# A nanobody against a Brachyspira iron-sulfur cluster loop protein

A lone tryptophan sits among the acidic, basic and hydrophobic residues of this site on the target, an iron-sulfur cluster loop protein from Brachyspira intermedia, possibly a single domain of it. All structures and binding effects here are a model's computed estimates, not measurements.

Target: MDKRLELLLNKTEELFKNMKEVHFLYNKDGNTFLNKLEEYPHAFVLGCLMDVQMGSEKAWIIPYKIYKDLGHFDIYKLKDKGLNYYKDFFNNNGLHRFKNKKPEAFYDAIERIIKYYDGDASKIWENKPSSFLVVARFLEFKGCGQKVSSMATNILANQFKIEMSDYSSIDISADVHVIRVMYRLGFIEFERYNQL

Starting nanobody: QVQLVESGGGSVQPGESLRLSCQASGRIFSRMRVAWYRQAPGKQRELVARIGREGVTSYGDSAWGRFTISRDNTRNTVYLQMTSLNVEDTAVYYCNGRLFLFRYRLTTDEYWGRGTQVTVSS

This is the structural model for those sequences.
Amino acid sequence: MDKRLELLLNKTEELFKNMKEVHFLYNKDGNTFLNKLEEYPHAFVLGCLMDVQMGSEKAWIIPYKIYKDLGHFDIYKLKDKGLNYYKDFFNNNGLHRFKNKKPEAFYDAIERIIKYYDGDASKIWENKPSSFLVVARFLEFKGCGQKVSSMATNILANQFKIEMSDYSSIDISADVHVIRVMYRLGFIEFERYNQL
Amino acid sequence: QVQLVESGGGSVQPGESLRLSCQASGRIFSRMRVAWYRQAPGKQRELVARIGREGVTSYGDSAWGRFTISRDNTRNTVYLQMTSLNVEDTAVYYCNGRLFLFRYRLTTDEYWGRGTQVTVSS
């Protein structure tokens, strides 16, 4: 048992050395930061939420800039900074156009990851979820519509190679409100009636 | 087979300190992300602290700057140093390990210890 697991881990690390990072940014350190799904999975989620009505380089660098400003990216300490820290960060870093909605979405996402994912954003895509479930989970974040949710799920499945039970919902184009309603009603109703 | 074994629990008085240990069997310990959870009677299990295989830490609300998680890979052990204990810290403390197979295939192997009781009473 342990020998086969160790051999698998060694092979994984060997393959990892030779695999290219997923490209988000030309800034090398920022791009490496976004690829740390084990240590900083919430950095990827937060980056996705910023990639709306903002240039890709400007949006995807935000989690790394906050990391450099604070010297850490511990999600509980990120919550303890409070919303006003994020509003000030956006106002002071050339993002004044987005100084309210984006920092609010950023902070709400931190709170949601803590409340529903035990402070571990990788639980959004753990255990071979259906692509529908991953899209639905992203749709529950403030400011996250179909485009962002489908993009996030696609990056996870096709670029990070996160294993999912199907890939049919990655390209859902039209019915965001139906997806949300089915998820909330099915998930909540299913858990209440079937968990008893 | 990976086994997580907690130790160091016991009964202490308010204000005292206690050090919990979690050991993982085998050579894969250094590749695990390790966490401490606790569950008090009538409450849901909550995160206390987490440490990645490269030493990145995260602390839940219950730690409140009083607890420190650390790891010693030469001893295959993760520690939780608890200080300034109070009666609300009374709980069963569980070691959790997550082994990441491929950096892109997160969370296929998760391991739980049996828990160690911590009791804080005067």

Numbering runs sequentially along each chain, without an antibody scheme. All mutations are in the binder, and each trial builds on, and is compared with, the best design so far.

## CDR3 and the CDR2 face

Q: Is L101G predicted to raise affinity?

A: No, predicted affinity is about unchanged, and the starting design stays. In CDR3, L101 rests against target L8 and L9, whereas glycine only grazes L9 and T12. This hydrophobic contact seems dispensable.

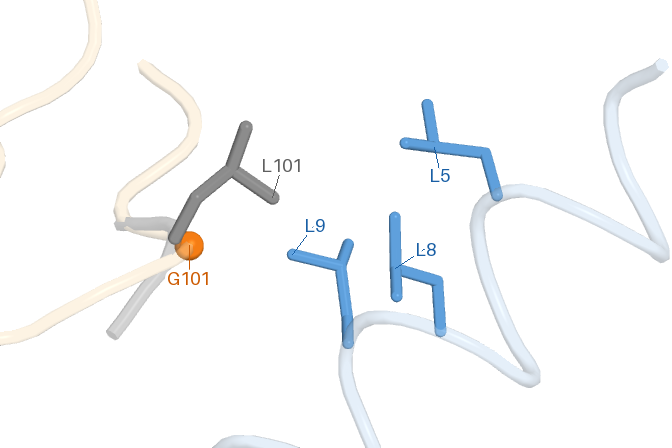
L101G near target L5, L8 and L9, with the old side chain gray, the new one orange and target residues blue. The close-ups each come from a single predicted structure, whose polar contacts are dashed; the description keeps to bonds found in a majority of the models.

Q: Does R50I/T107N bind more tightly or more loosely in the model?

A: Far more loosely. CDR2's R50 hydrogen-bonds to the backbone of target G119, which isoleucine's side chain cannot do. CDR3's T107 brushes target N127, and neither replacement makes steady contact. Losing the arginine is the likelier cause, though it is not tested alone.

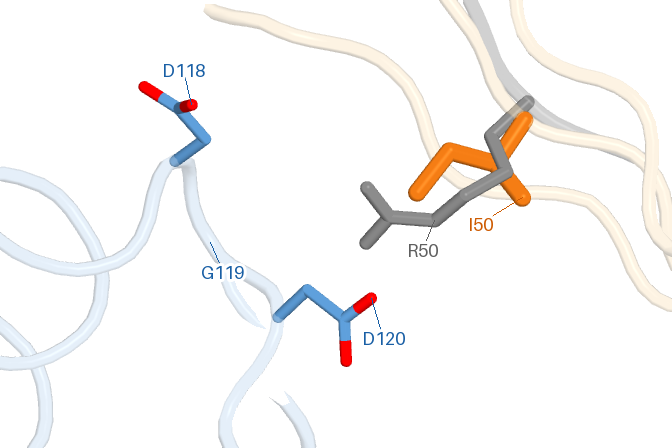
R50I beside target D118, G119 and D120.

Q: Would S58E help or hurt the predicted interaction?

A: Hurt, badly. CDR2's S58 hydrogen-bonds to target D74, and with glutamate the model cannot place the binder reliably. A longer, negative side chain probably fits poorly beside that aspartate.

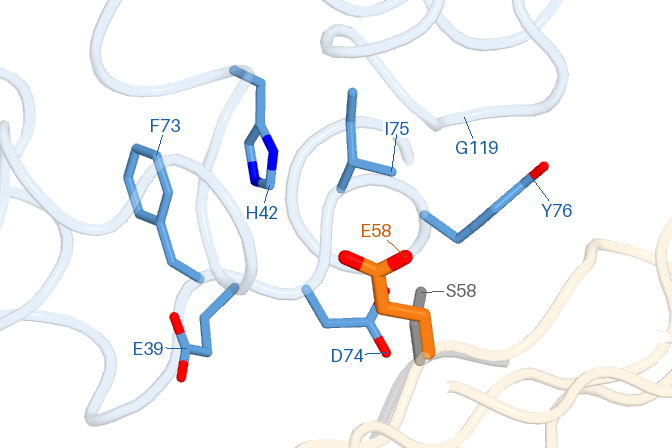
S58E among target residues including D74, I75 and Y76.

## The N-terminal helix and neighboring loops

Q: Is R27P/F102I a computed gain in affinity?

A: No, it is about level and is not kept. In CDR1, proline still lies against target E6 but loses R27's salt bridge to it. In CDR3, F102 contacts target T12, while isoleucine meets L37 and I162. Binder L99 and L101 lose contact with target L5 and L8, respectively. Gains and losses may cancel.

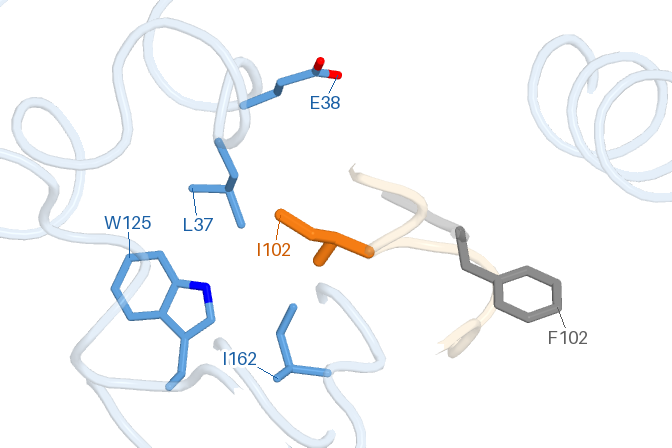
F102I near target L37, E38, W125 and I162, with the old binder laid onto the new pose.

Q: Is T57F/L99Y expected to bind more tightly or more loosely?

A: Much more loosely. CDR2's T57 skims target D74, and phenylalanine finds no steady partner. At CDR3 position 99, tyrosine keeps leucine's contact with target L5 and adds L9. Contacts also form elsewhere, so they do not explain the drop.

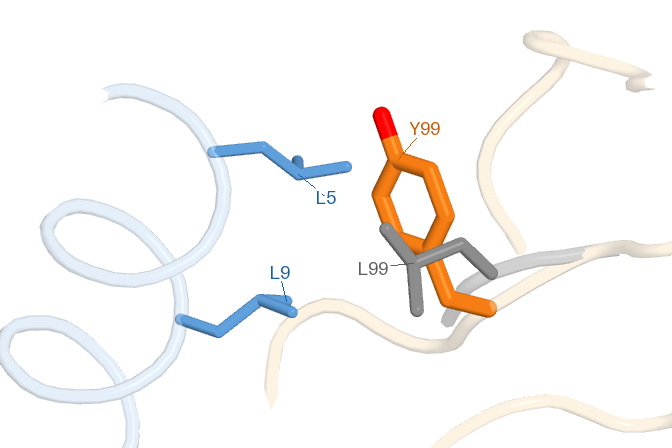
L99Y beside target L5 and L9.

Q: Would R31H/T57I help or hurt modelled binding?

A: Hurt. CDR1's R31 lies against target L9, hydrogen-bonds to N10 and forms a salt bridge with E13. Histidine touches L9 and hydrogen-bonds to E13, but gives up N10 and the charge pairing. I57, like threonine, hardly reaches target D74. Framework Y37 also loses its hydrogen bond to target D118. These polar losses may account for the result.

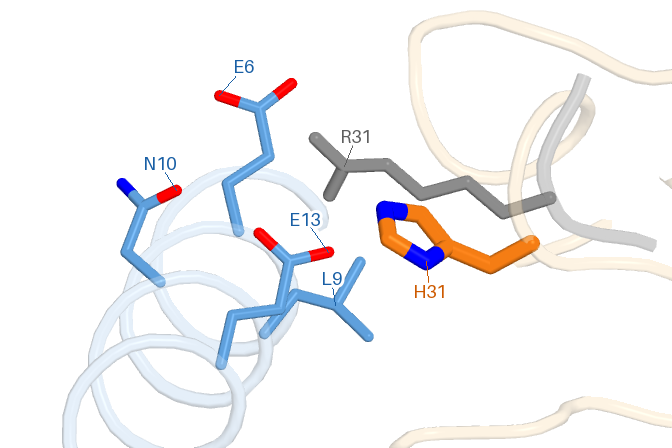
R31H facing target E6, L9, N10 and E13.

## The aspartates and nearby side chains

Q: Does S58R/R98Y improve predicted affinity?

A: No, it falls sharply, and no reliable pose emerges. The mutations remove S58's hydroxyl, which bonds to target D74, and CDR3's R98, which pairs with target E126 while lying near the like-charged K123. This trial cannot separate their effects.

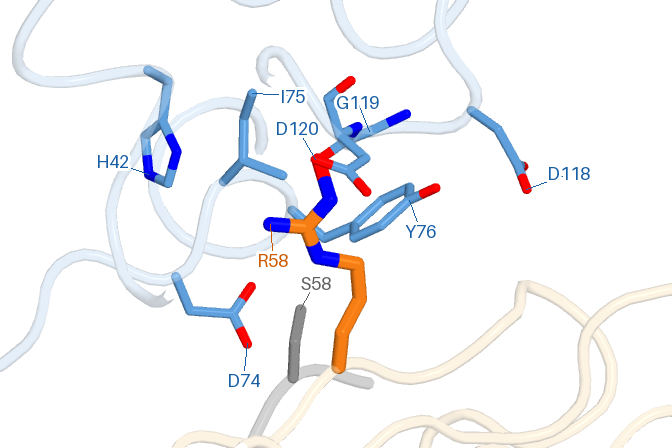
S58R near target D74, Y76, D118 and D120.

Q: Is computed binding tighter or looser with R33Y/L101H?

A: Far looser, and the binder's placement becomes uncertain. Tyrosine cannot reproduce the salt bridge from CDR1's R33 to target D120, and histidine puts a polar ring where L101 meets target L8 and L9. Glycine is tolerated at 101, so losing leucine alone seems an insufficient explanation.

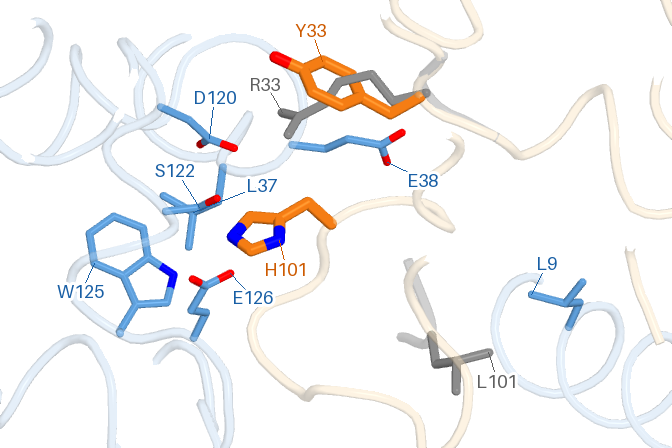
R33Y/L101H near target L9, E38 and D120, with the variant laid onto the earlier design's pose.

Q: Would R33N/L99W help or hurt, by prediction?

A: Hurt. Asparagine trades the salt bridge with target D120 for a hydrogen bond to E38. Tryptophan covers target L5 and L9, where leucine touches L5. The missing charge pair may outweigh that wider coverage, or the large ring may itself be costly.

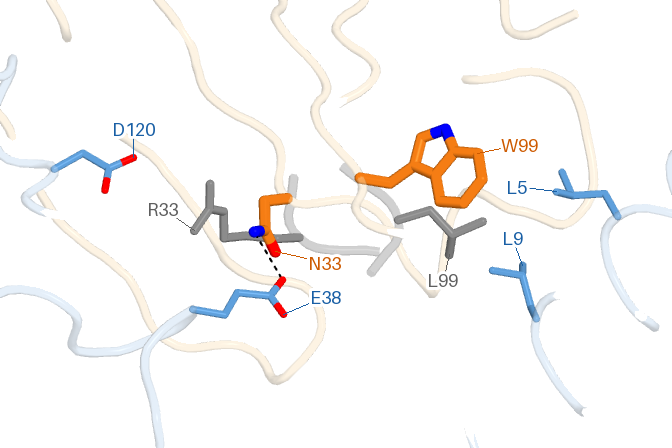
R33N/L99W with target L5, L9, E38 and D120.

Q: Is S58R alone expected to raise affinity?

A: No, it lowers it greatly, again without a dependable pose. It is thus enough to cause a loss like that of S58R/R98Y. Since both charges fare badly, target D74 probably favors serine's small size and short-range hydrogen bond.

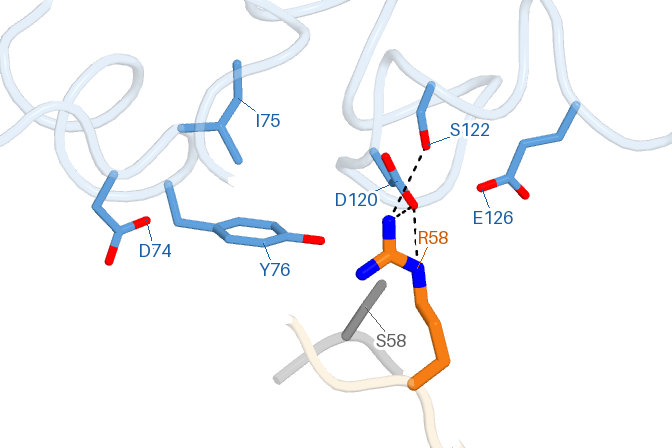
S58R with target residues including D74, I75 and Y76.

## CDR3 and its surroundings

Q: Does L106G bind more tightly or more loosely in the model?

A: More tightly, and it becomes the best design so far. CDR3's L106 scarcely touches target S122, while glycine makes a backbone-to-backbone hydrogen bond with N127. Binder R105 settles against target E163, and R50 bonds to the D118 backbone, as it also does in several weaker variants. L101 leaves target L8. Glycine plausibly lets the loop bend closer to the target.

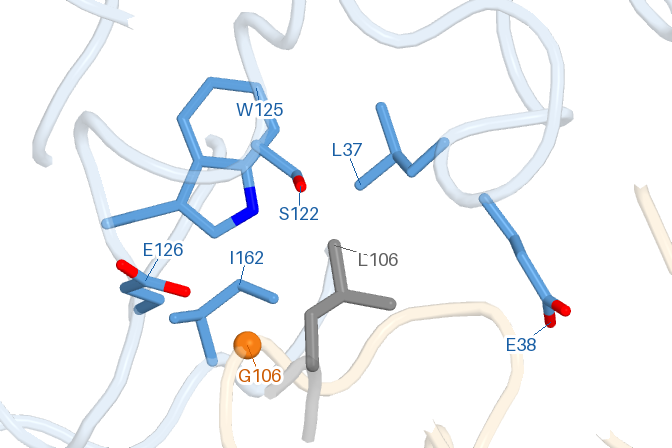
L106G near target S122, W125 and E126.

Q: Would T57K/R98Q help or hurt the computed interaction?

A: Hurt. Lysine, like T57, only brushes target D74. Glutamine escapes R98's proximity to target K123 but loses the E126 salt bridge and merely grazes D120. Binder R105 also stops nestling against target E163. The bridge may be worth more than the repulsion costs, though K57 could contribute.

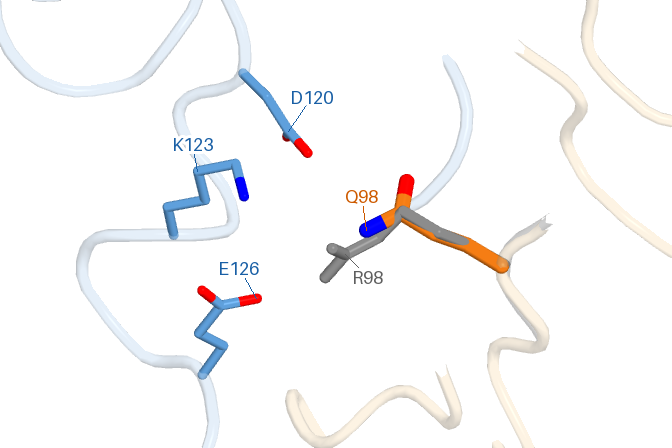
R98Q near target D120, K123 and E126.

Q: Is Y59V/L101T a predicted gain in affinity?

A: No, it is a loss. At CDR2 position 59, valine preserves the backbone hydrogen bond to target D74. Threonine only skims target L9 and T12, where leucine lies against L9. Given the earlier tolerance of glycine at 101, these contacts do not clearly explain the result.

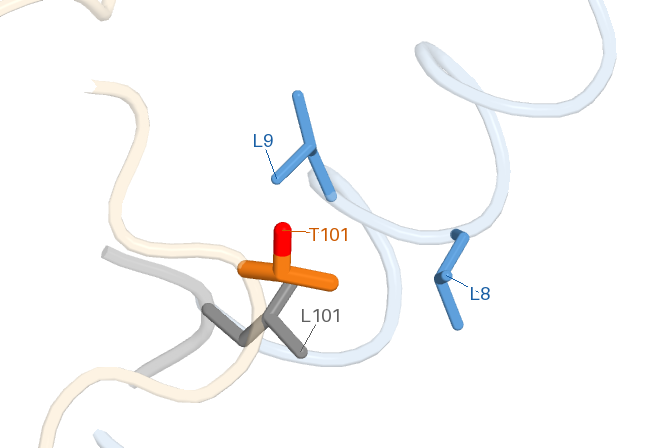
L101T beside target L8 and L9.

Q: Is F102G/R105P expected to bind more tightly or more loosely?

A: More tightly, and both mutations carry forward with L106G. Glycine gives up F102's packing against target T12 and F16. Proline gives up R105's salt bridge with target E163, but nestles against L37, E38 and S122, and its backbone hydrogen-bonds to W125, the site's tryptophan. Binder R103 now touches target M19 and bonds to its backbone, while T108's backbone bonds to target N127. A flexible glycine and a rigid proline may reshape CDR3 together; neither can be credited alone.

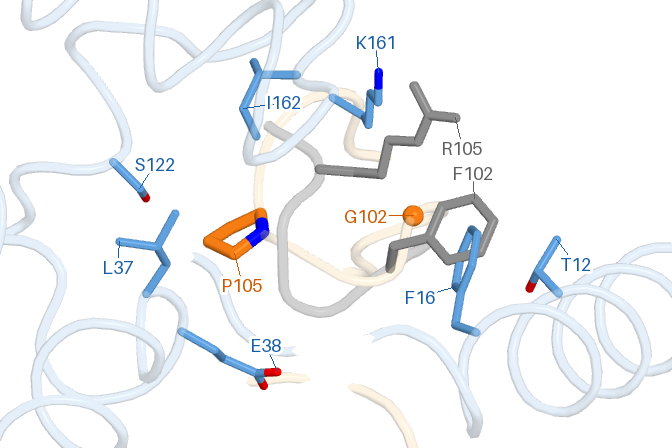
F102G/R105P among target T12, F16, L37, E38 and S122.

Q: Would T107N/D109L help or hurt predicted binding?

A: Help, and both are kept. Asparagine preserves the hydrogen bond that T107 now makes to target E163. In CDR3, D109 hardly meets target L5, whereas leucine packs against it. Binder T108 loses a hydrogen bond to target N127, though its backbone bond remains. Matching leucine to leucine is the likelier benefit, but it is not isolated.

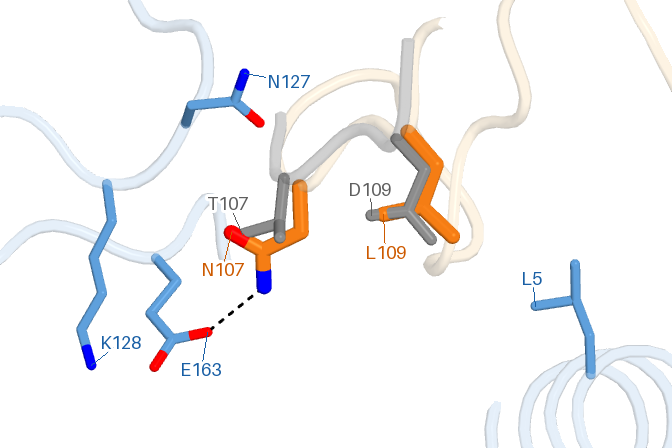
T107N/D109L with target L5, N127, K128 and E163.

Q: Does R33Y/Y104I raise modelled affinity?

A: No, it drops steeply. Y33 touches and hydrogen-bonds to target E38 and E39, but the D120 salt bridge is gone. CDR3's Y104 bonds to target N35 and lies against L37 and F160; isoleucine has no hydroxyl and shifts to F16 and I162. Binder R53 loses its salt bridge to target E38, and R103 its bond to M19. Either mutation could be responsible.

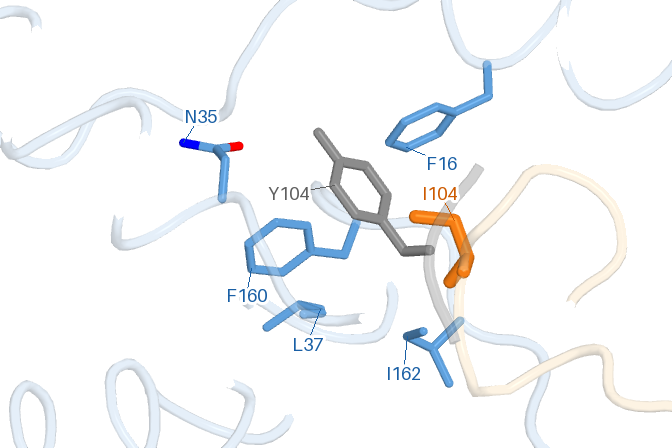
Y104I among target F16, N35, L37, F160 and I162.

## What this target wants

The overall best design carries F102G/R105P/L106G/T107N/D109L. It is predicted to bind far better than the start, with a confidently modelled interface.

Final nanobody: QVQLVESGGGSVQPGESLRLSCQASGRIFSRMRVAWYRQAPGKQRELVARIGREGVTSYGDSAWGRFTISRDNTRNTVYLQMTSLNVEDTAVYYCNGRLFLGRYPGNTLEYWGRGTQVTVSS

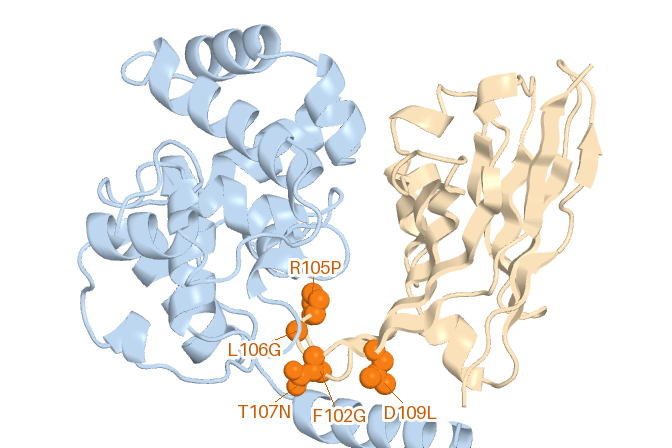
The final complex, with the target pale blue, the binder pale orange and side chains that differ from the start as orange spheres.

The predictions favor a small hydroxyl at binder position 58, facing target D74. They also favor keeping binder arginines: R33 for target D120, R50 for the D118 and G119 backbone, R98 for E126, and R31 for L9 and N10. The evidence for these arginines comes only from paired mutations, as does that for binder Y104 against target N35, L37 and F160.

In CDR3, the predictions favor close backbone contact: glycine at 106 beside target N127, and glycine at 102 together with proline at 105 beside target W125. Leucine at 109 against target L5, paired with asparagine at 107 bonding to E163, adds a further predicted gain. Long, charged side chains at 58 are the clearest thing to avoid. Replacing T57 or putting an aromatic ring at 99 also accompanies weaker predicted binding, though always alongside another mutation.